Changes to a nanobody designed against Aste57867_14969

The target was the eukaryotic protein Aste57867_14969, or possibly one domain of it: MRQFHLLRNRYHCPTVNVEKLWSLVSEQTKTAAETSKDGKAPIIDVTKSGYFKVLGKGRLPAVPVIVKAKYFSQEAENKIKAVGGACLLTA

The starting nanobody, numbered sequentially like the target, was: QVQLVETGGGLVQTGGSLRLSCKASGRTSDIRYDGWFRQAPGKERDFVAKIIVYSGLTTYADSVKGRFTISRDNASNMVYLLMNNLKPEDTAVYYCAAFVIRIYGGHVEGVREYWGQGTQVTVSS

Predicted structure:
């Protein structure tokens, strides 16, 4: 029934786990961050990829990253901080 | 505003050791990670080592793994680089860096980087 799919879309909160964060950026951005000579942390805005919340499953590489999202789980926040990054809430 | 001062550089023979120190002063509570970088004559600045303030996690360039150790005394805001088994290719000016991420009212004020003046390390044959 097509109405069922419309209701699911209204309440759906797209999530992405920390293990997939780096897959959201171009290979050029990923390579630049891994080989950065100035040490600056890149920004990954998950809302540009259609996600609202970041969850904590998996490992992040030891590369500092600033992550923008509408929500973060506590586990996700801890893992992002553990690699020297930060969590930025977006409207 | 963060000020960084490196000490401990000098002349050492191949196979020798040095310990570099970096004192951070000023608004140091927002430092998220520290690093050591080096620049040889005619070359671009290269990453050497990094330490995360929150977790203590360390990362090294492949060329220095097993020979160099970065550490941090969080109480004094001192960052160290112990360099063992030094080689002529380690000759460079070594820079300490501190990286600050500030978030206020849902906005990132930016990733701010602070650099020391550098200390010369020369490894002779």
């Amino acid at each position: 029934m097509r109405q069922f799919h419309l209701l699911r879309n209204r309440y759906h909160c797209p999530t992405v786990n920390v293990e997939k964060l780096w897959s959201l950026v171009s290979e050029q951005t990923k390579t630049a961050a891994e080989t950065s000579k100035d040490g600056k942390a890149p920004i990954i805005d998950v809302t540009k990829s259609g996600y609202f919340k970041v969850l904590g499953k998996g490992r992040l590489p030891a590369v500092p990253v600033i992550v923008k999202a509408k929500y973060f789980s506590q586990e996700a926040e801890n893992k992002i901080k553990a690699v020297g990054g930060a969590c930025l809430l977006t409207a | 505003q963060v000020q960084l001062v490196e000490t401990g550089g000098g002349l050492v023979q191949t196979g020798g050791s040095l310990r570099l120190s970096c004192k951070a002063s000023g608004r140091t509570s927002d430092i998220r990670y520290d690093g050591w970088f080096r620049q040889a004559p005619g070359k671009e600045r290269d990453f050497v080592a990094k330490i995360i303030v929150y977790s203590g996690l360390t990362t090294y360039a492949d060329s220095v793994k097993g020979r160099f150790t970065i550490s941090r005394d969080n109480a004094s805001n001192m960052v160290y680089l112990l360099m063992n088994n030094l080689k002529p290719e380690d000759t460079a000016v070594y820079y300490c860096a501190a990286f600050v991420i500030r978030i206020y009212g849902g906005h990132v004020e930016g990733v701010r980087e602070y650099w020391g003046q550098g200390t010369q390390v020369t490894v002779s044959s």

All structures and binding effects here are model predictions, and experiments might show otherwise.

1. Y33F removed the hydroxyl from Tyr33 in the binder's CDR1. The starting design, our first incumbent, could not be placed reliably on the target, so the tyrosine had no assignable partners. The mutant complex was predicted to be less tight. It had no reliable pose either, leaving the loss unexplained.

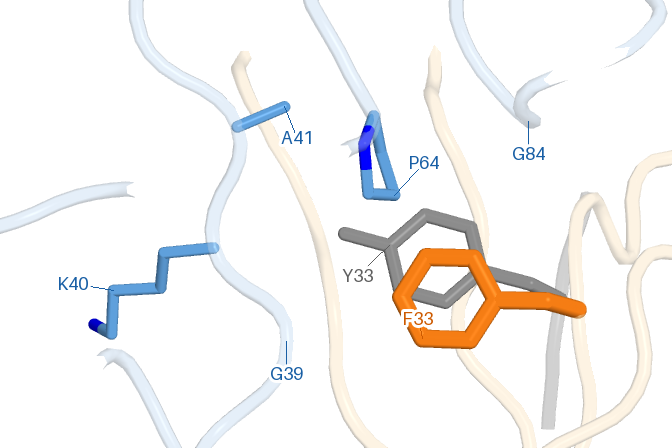
Y33F near target Gly39, Pro64 and Gly84, with the old side chain gray, the new one orange and target residues blue. These views use one predicted model apiece and draw its polar contacts as dashes; only those that persist from model to model count as bonds in the text.

2. F99W enlarged Phe99 in CDR3, whose contacts were likewise unknown. The mutant probably bound less strongly, according to the model. Its placement stayed uncertain, so the indole could not be tied to any clash.

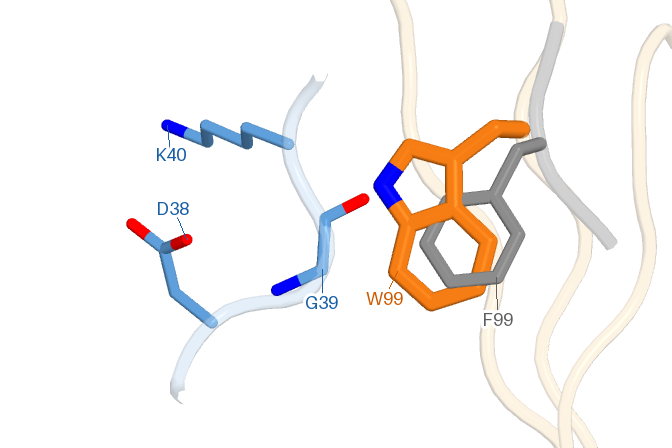
F99W with target Asp38, Gly39 and Lys40.

3. I52L+S55G+F99R altered two CDR2 residues and put a positive charge in CDR3, all at positions without established contacts. The predicted effect on affinity was detrimental. No dependable pose emerged, and the three changes could not be separated.

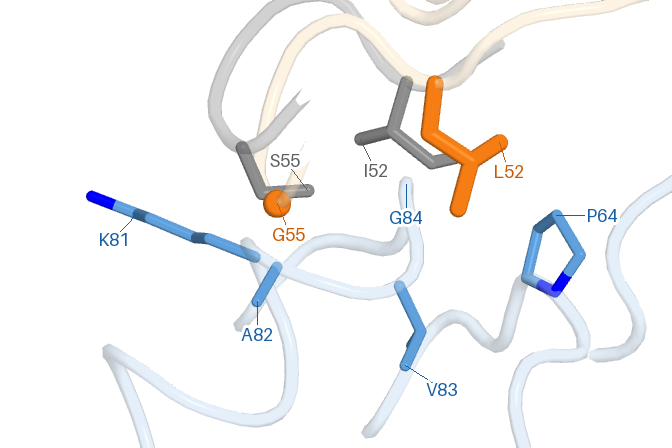
I52L and S55G with target Pro64 and Lys81 to Gly84.

4. L57I moved the side-chain branch of Leu57, a CDR2 residue with no defined partner. After this change, the binder was expected to bind about as before. Its position remained unresolved, and the starting design stayed the incumbent.

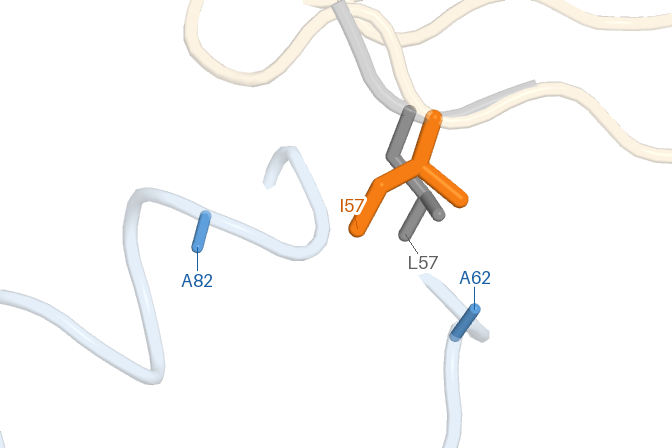
L57I with target Ala62 and Ala82.

5. F99N exchanged the still unplaced CDR3 ring for a small amide. In the model, this seemed to diminish affinity. The docking was again too uncertain to supply a reason.

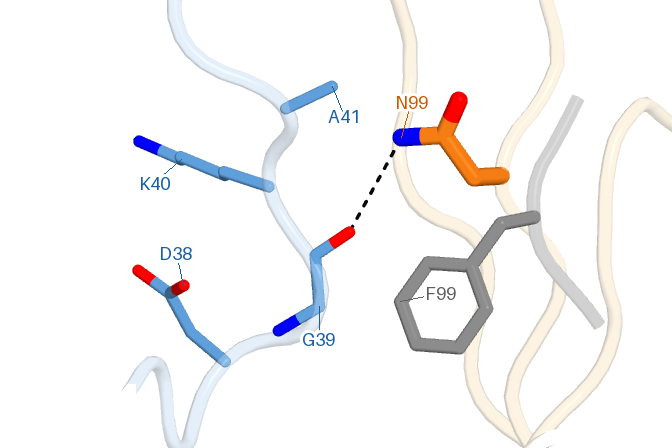
F99N with target Asp38 to Ala41.

6. R32P+F99L+V111M put proline in CDR1 and swapped two hydrophobic CDR3 residues, none with known contacts. The complex was computed to be less tight than the incumbent's. Proline restricts a loop, but without a trustworthy pose no single change could be blamed.

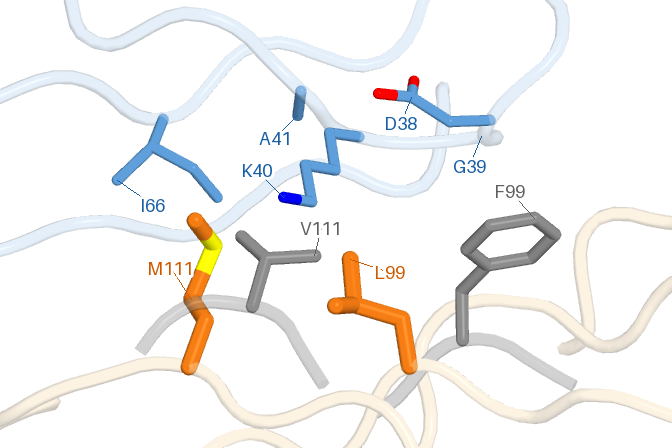
V111M and F99L with target Asp38 to Ala41 and Ile66.

7. R32I replaced the unplaced Arg32 of CDR1 with a branched hydrocarbon. The prediction was that this mutant probably bound less strongly. It too lacked a settled pose, so the arginine's role remained unclear.

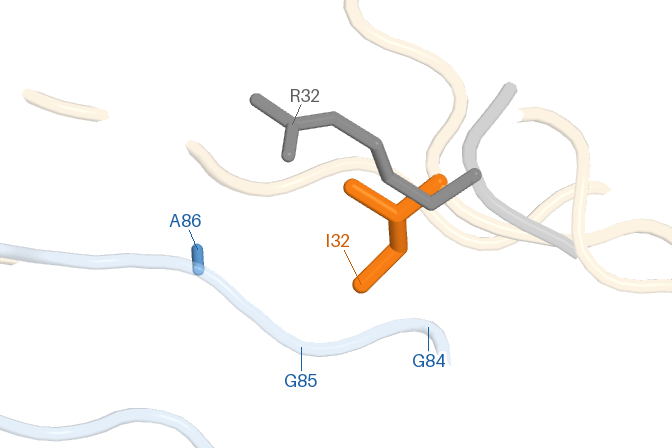
R32I with target Gly84, Gly85 and Ala86.

8. E113N removed a negative charge from CDR3, where Glu113 had no assignable contacts. The predicted effect on affinity was beneficial, and the mutant became the incumbent. A credible pose now appeared, with Asn113 hydrogen-bonding to the backbone of target Asp38 and packing against target Lys40. A neutral residue presumably sat more comfortably beside that aspartate than a second carboxylate would.

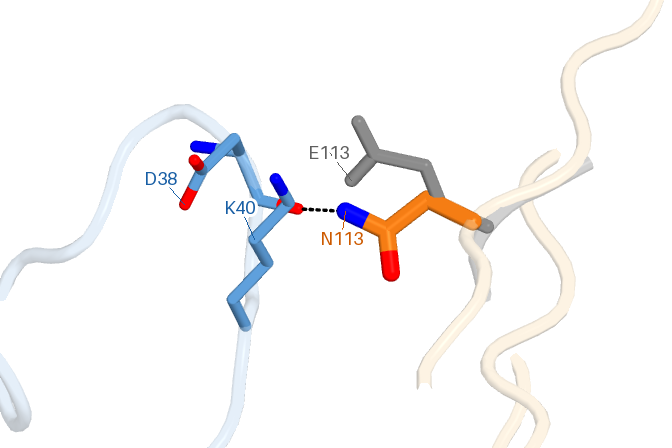
E113N with target Asp38 and Lys40.

9. F99L+I103Y+V108I changed three CDR3 residues. Phe99 had rested on target Asp38 and Gly39, Ile103 had grazed target Ala86 and Cys87, and Val108 had leaned on target Leu88. After these changes, the binder was expected to bind far more loosely. The pose was no longer reliable. Extra bulk against the target's strands may have interfered, though no change was isolated.

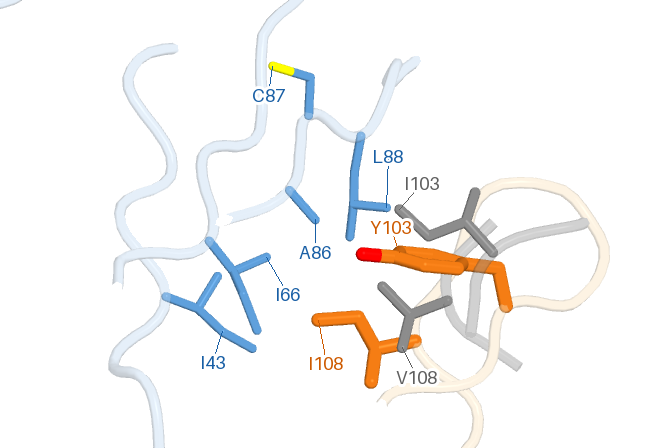
V108I and I103Y with target Ile43, Ile66 and Ala86 to Leu88.

10. K50E reversed the charge of Lys50 in CDR2, which had hydrogen-bonded to the backbone of target Ala62 and lain against target Pro64. This seemed to diminish predicted affinity greatly, and the pose became uncertain. Lysine can donate a hydrogen bond to a backbone carbonyl and glutamate cannot, which plausibly contributed.

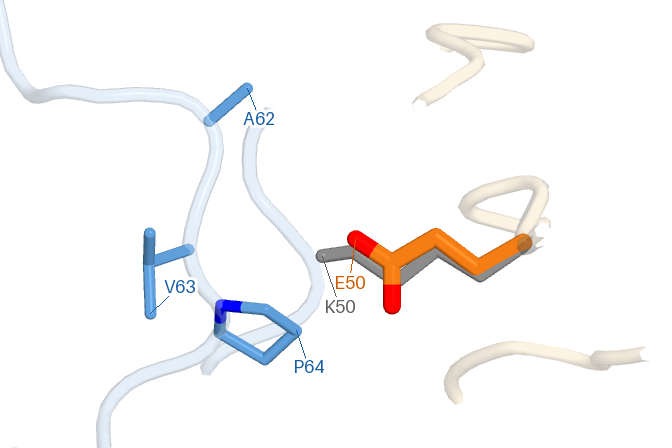
K50E, laid onto the earlier design's pose, with target Ala62, Val63 and Pro64.

11. V111N put an amide in place of Val111, a CDR3 residue that had only brushed target Ile66. The modelled complex was far tighter, making this the incumbent. Asn111 packed against target Lys40 and Ala41 and hydrogen-bonded to the Ala41 backbone, apparently turning a nearly idle position into an anchor. Binder Arg32, Phe99 and Ile101 gained contacts with target Gly84, Ala41 and Gly85, respectively, while binder Tyr33 let go of target Gly39 and Gly84.

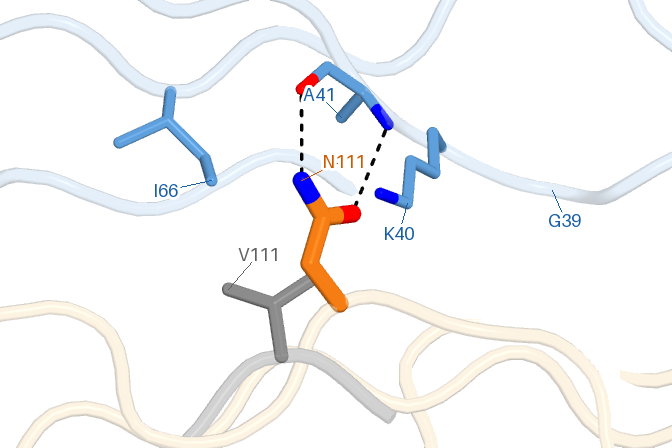
V111N with target Gly39 to Ala41 and Ile66.

12. I101D introduced a carboxylate into CDR3, where Ile101 had covered target Ile66, Gly85 and Ala86. By prediction, the mutant probably bound much less strongly. Asp101 made only glancing contact with target Ala86 and Leu88, and the pose shifted. Binder Arg32 moved onto target Ile66 and Gly85 and bonded to the Gly84 backbone, while binder Phe99 and Val108 lost packing. This nonpolar patch presumably offered nothing to repay stripping water from a charge.

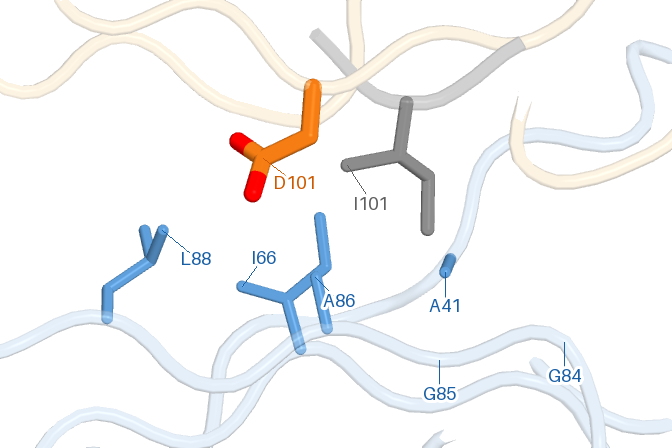
I101D with target Ile66, Gly84 to Ala86 and Leu88.

13. S55T+L57P+I101W altered that same isoleucine and two CDR2 residues. Ser55 had packed on target Ala82 and hydrogen-bonded to its backbone, while Leu57 had skimmed target Ala62 and Ala82. The computed effect on affinity was severely detrimental, and no reliable pose survived. Tryptophan may have been too large for the patch, but the proline or threonine could equally have disturbed CDR2.

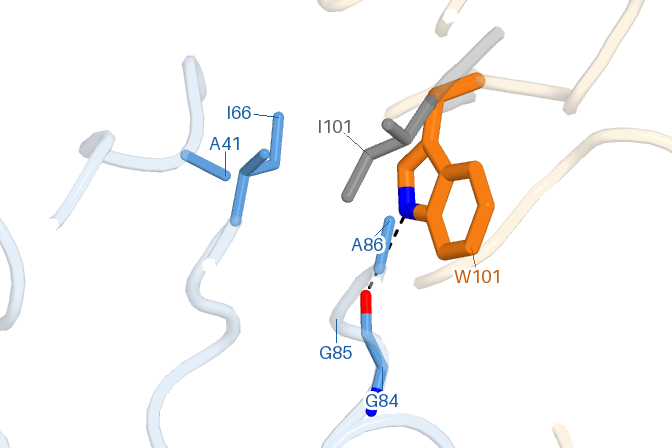
I101W with target Ala41, Ile66 and Gly84 to Ala86.

14. Y54D shortened and charged Tyr54 in CDR2, which had hydrogen-bonded to Asn78 and packed against Lys81 and Ala82 on a target helix. Afterwards, the binder was expected to bind much as before, and the incumbent stayed. Asp54 kept the packing but lost the hydrogen bond. Binder Phe37 gained contact with target Lys37, and binder Leu57 with target Ala62. These gains, or attraction to target Lys81, may have offset the loss.

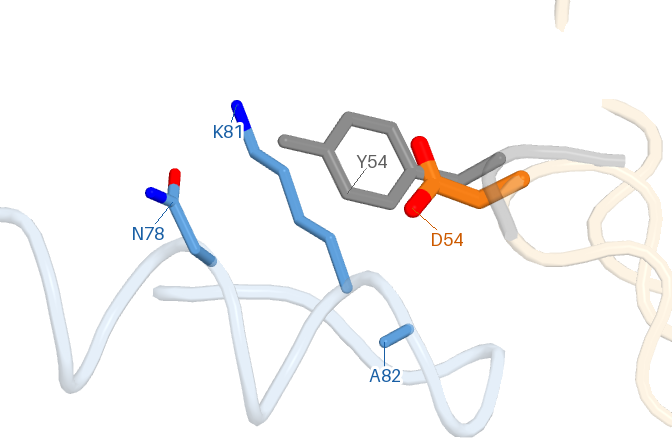
Y54D with target Asn78, Lys81 and Ala82.

15. N111A cut back the asparagine that had engaged target Lys40 and Ala41. This seemed to diminish modelled affinity sharply. Ala111 merely brushed target Ile66, as valine had, and binder Ile103 lost target Leu88, although binder Asn113 gained a hydrogen bond to the target's Asp38 backbone. With both nonpolar residues faring poorly, the amide's bond to Ala41 looked like the important feature.

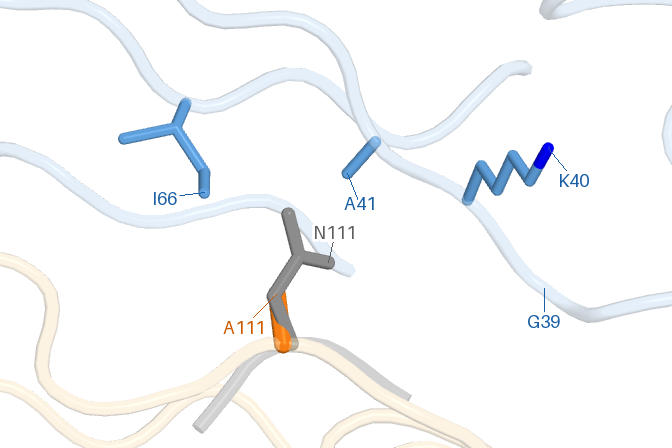
N111A with target Gly39 to Ala41 and Ile66.

16. I52V+F99N+Y104R combined one CDR2 change with two in CDR3. Ile52 had packed against target Val83 and Gly84, Phe99 had covered target Gly39 to Ala41 and Pro64, and Tyr104 had no persistent contact. The complex was predicted to be tighter, and the mutant became the incumbent. Val52 kept the same partners, Asn99 traded packing for a hydrogen bond to the target's Gly39 backbone, and Arg104 made no lasting contact. Binder Asn113 gained a main-chain hydrogen bond with target Asp38. Better pairing with this loop may explain the gain, but the credit could not be divided, and F99N alone had been unfavorable in the starting design.

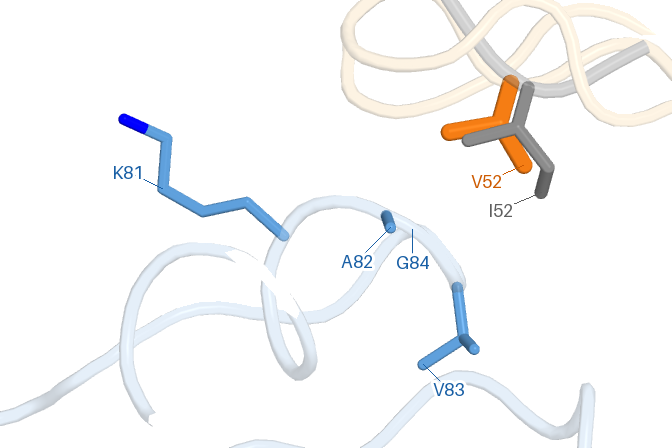
I52V with target Lys81 to Gly84.

17. N113Y put a ring in place of Asn113, which had bonded to the backbone of target Lys37, packed on target Asp38 and paired with its main chain. In the model, the mutant probably bound about as strongly, so the incumbent stayed. Tyr113 lost the Lys37 bond but kept the main-chain pairing and lay along target Lys37 to Gly39. Binder Tyr33 and Leu57 gained packing, while binder Ile101 lost some. The position appeared to accept quite different neutral side chains.

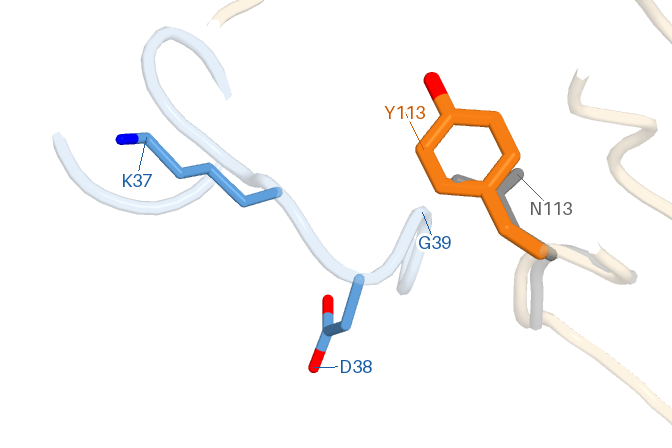
N113Y with target Lys37, Asp38 and Gly39.

The best design was mutant 16, carrying I52V+F99N+Y104R+N111 and Asn113, the last two from V111N and E113N. It had a confidently modelled interface and was predicted to bind far better than the start: QVQLVETGGGLVQTGGSLRLSCKASGRTSDIRYDGWFRQAPGKERDFVAKIVVYSGLTTYADSVKGRFTISRDNASNMVYLLMNNLKPEDTAVYYCAANVIRIRGGHVEGNRNYWGQGTQVTVSS

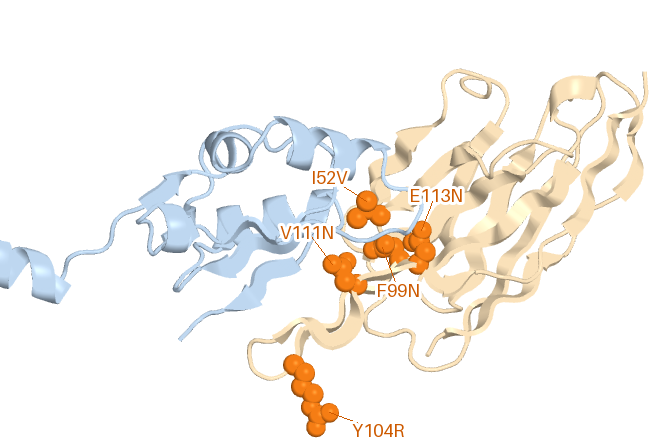
The final complex, with the target pale blue, the binder pale orange and side chains that differ from the start as orange spheres.

The predictions favored a binder that hydrogen-bonded to the backbone of the target's Lys37 to Ala41 loop. The clearest preference was for asparagine at binder position 111, over valine or alanine. Position 113 did best uncharged, as asparagine or tyrosine, while Asn99 was favored only alongside other changes. Framework Glu44 and Asp46 formed salt bridges with target Lys37, and Arg45 bonded to it through the backbone, though none was varied.

On the target's nonpolar surface, the predictions favored aliphatic residues of moderate size: binder Ile101 and Val108 on Ile66, Ile103 on Leu88, and Val52 on Val83 and Gly84. At the helix, binder Ser55 bonded to the Ala82 backbone, and position 54 tolerated tyrosine or aspartate. The predictions argued against acidic residues at binder positions 50, 101 and 113 and, less certainly because those changes came in groups, against extra bulk at 101, 103 and 108.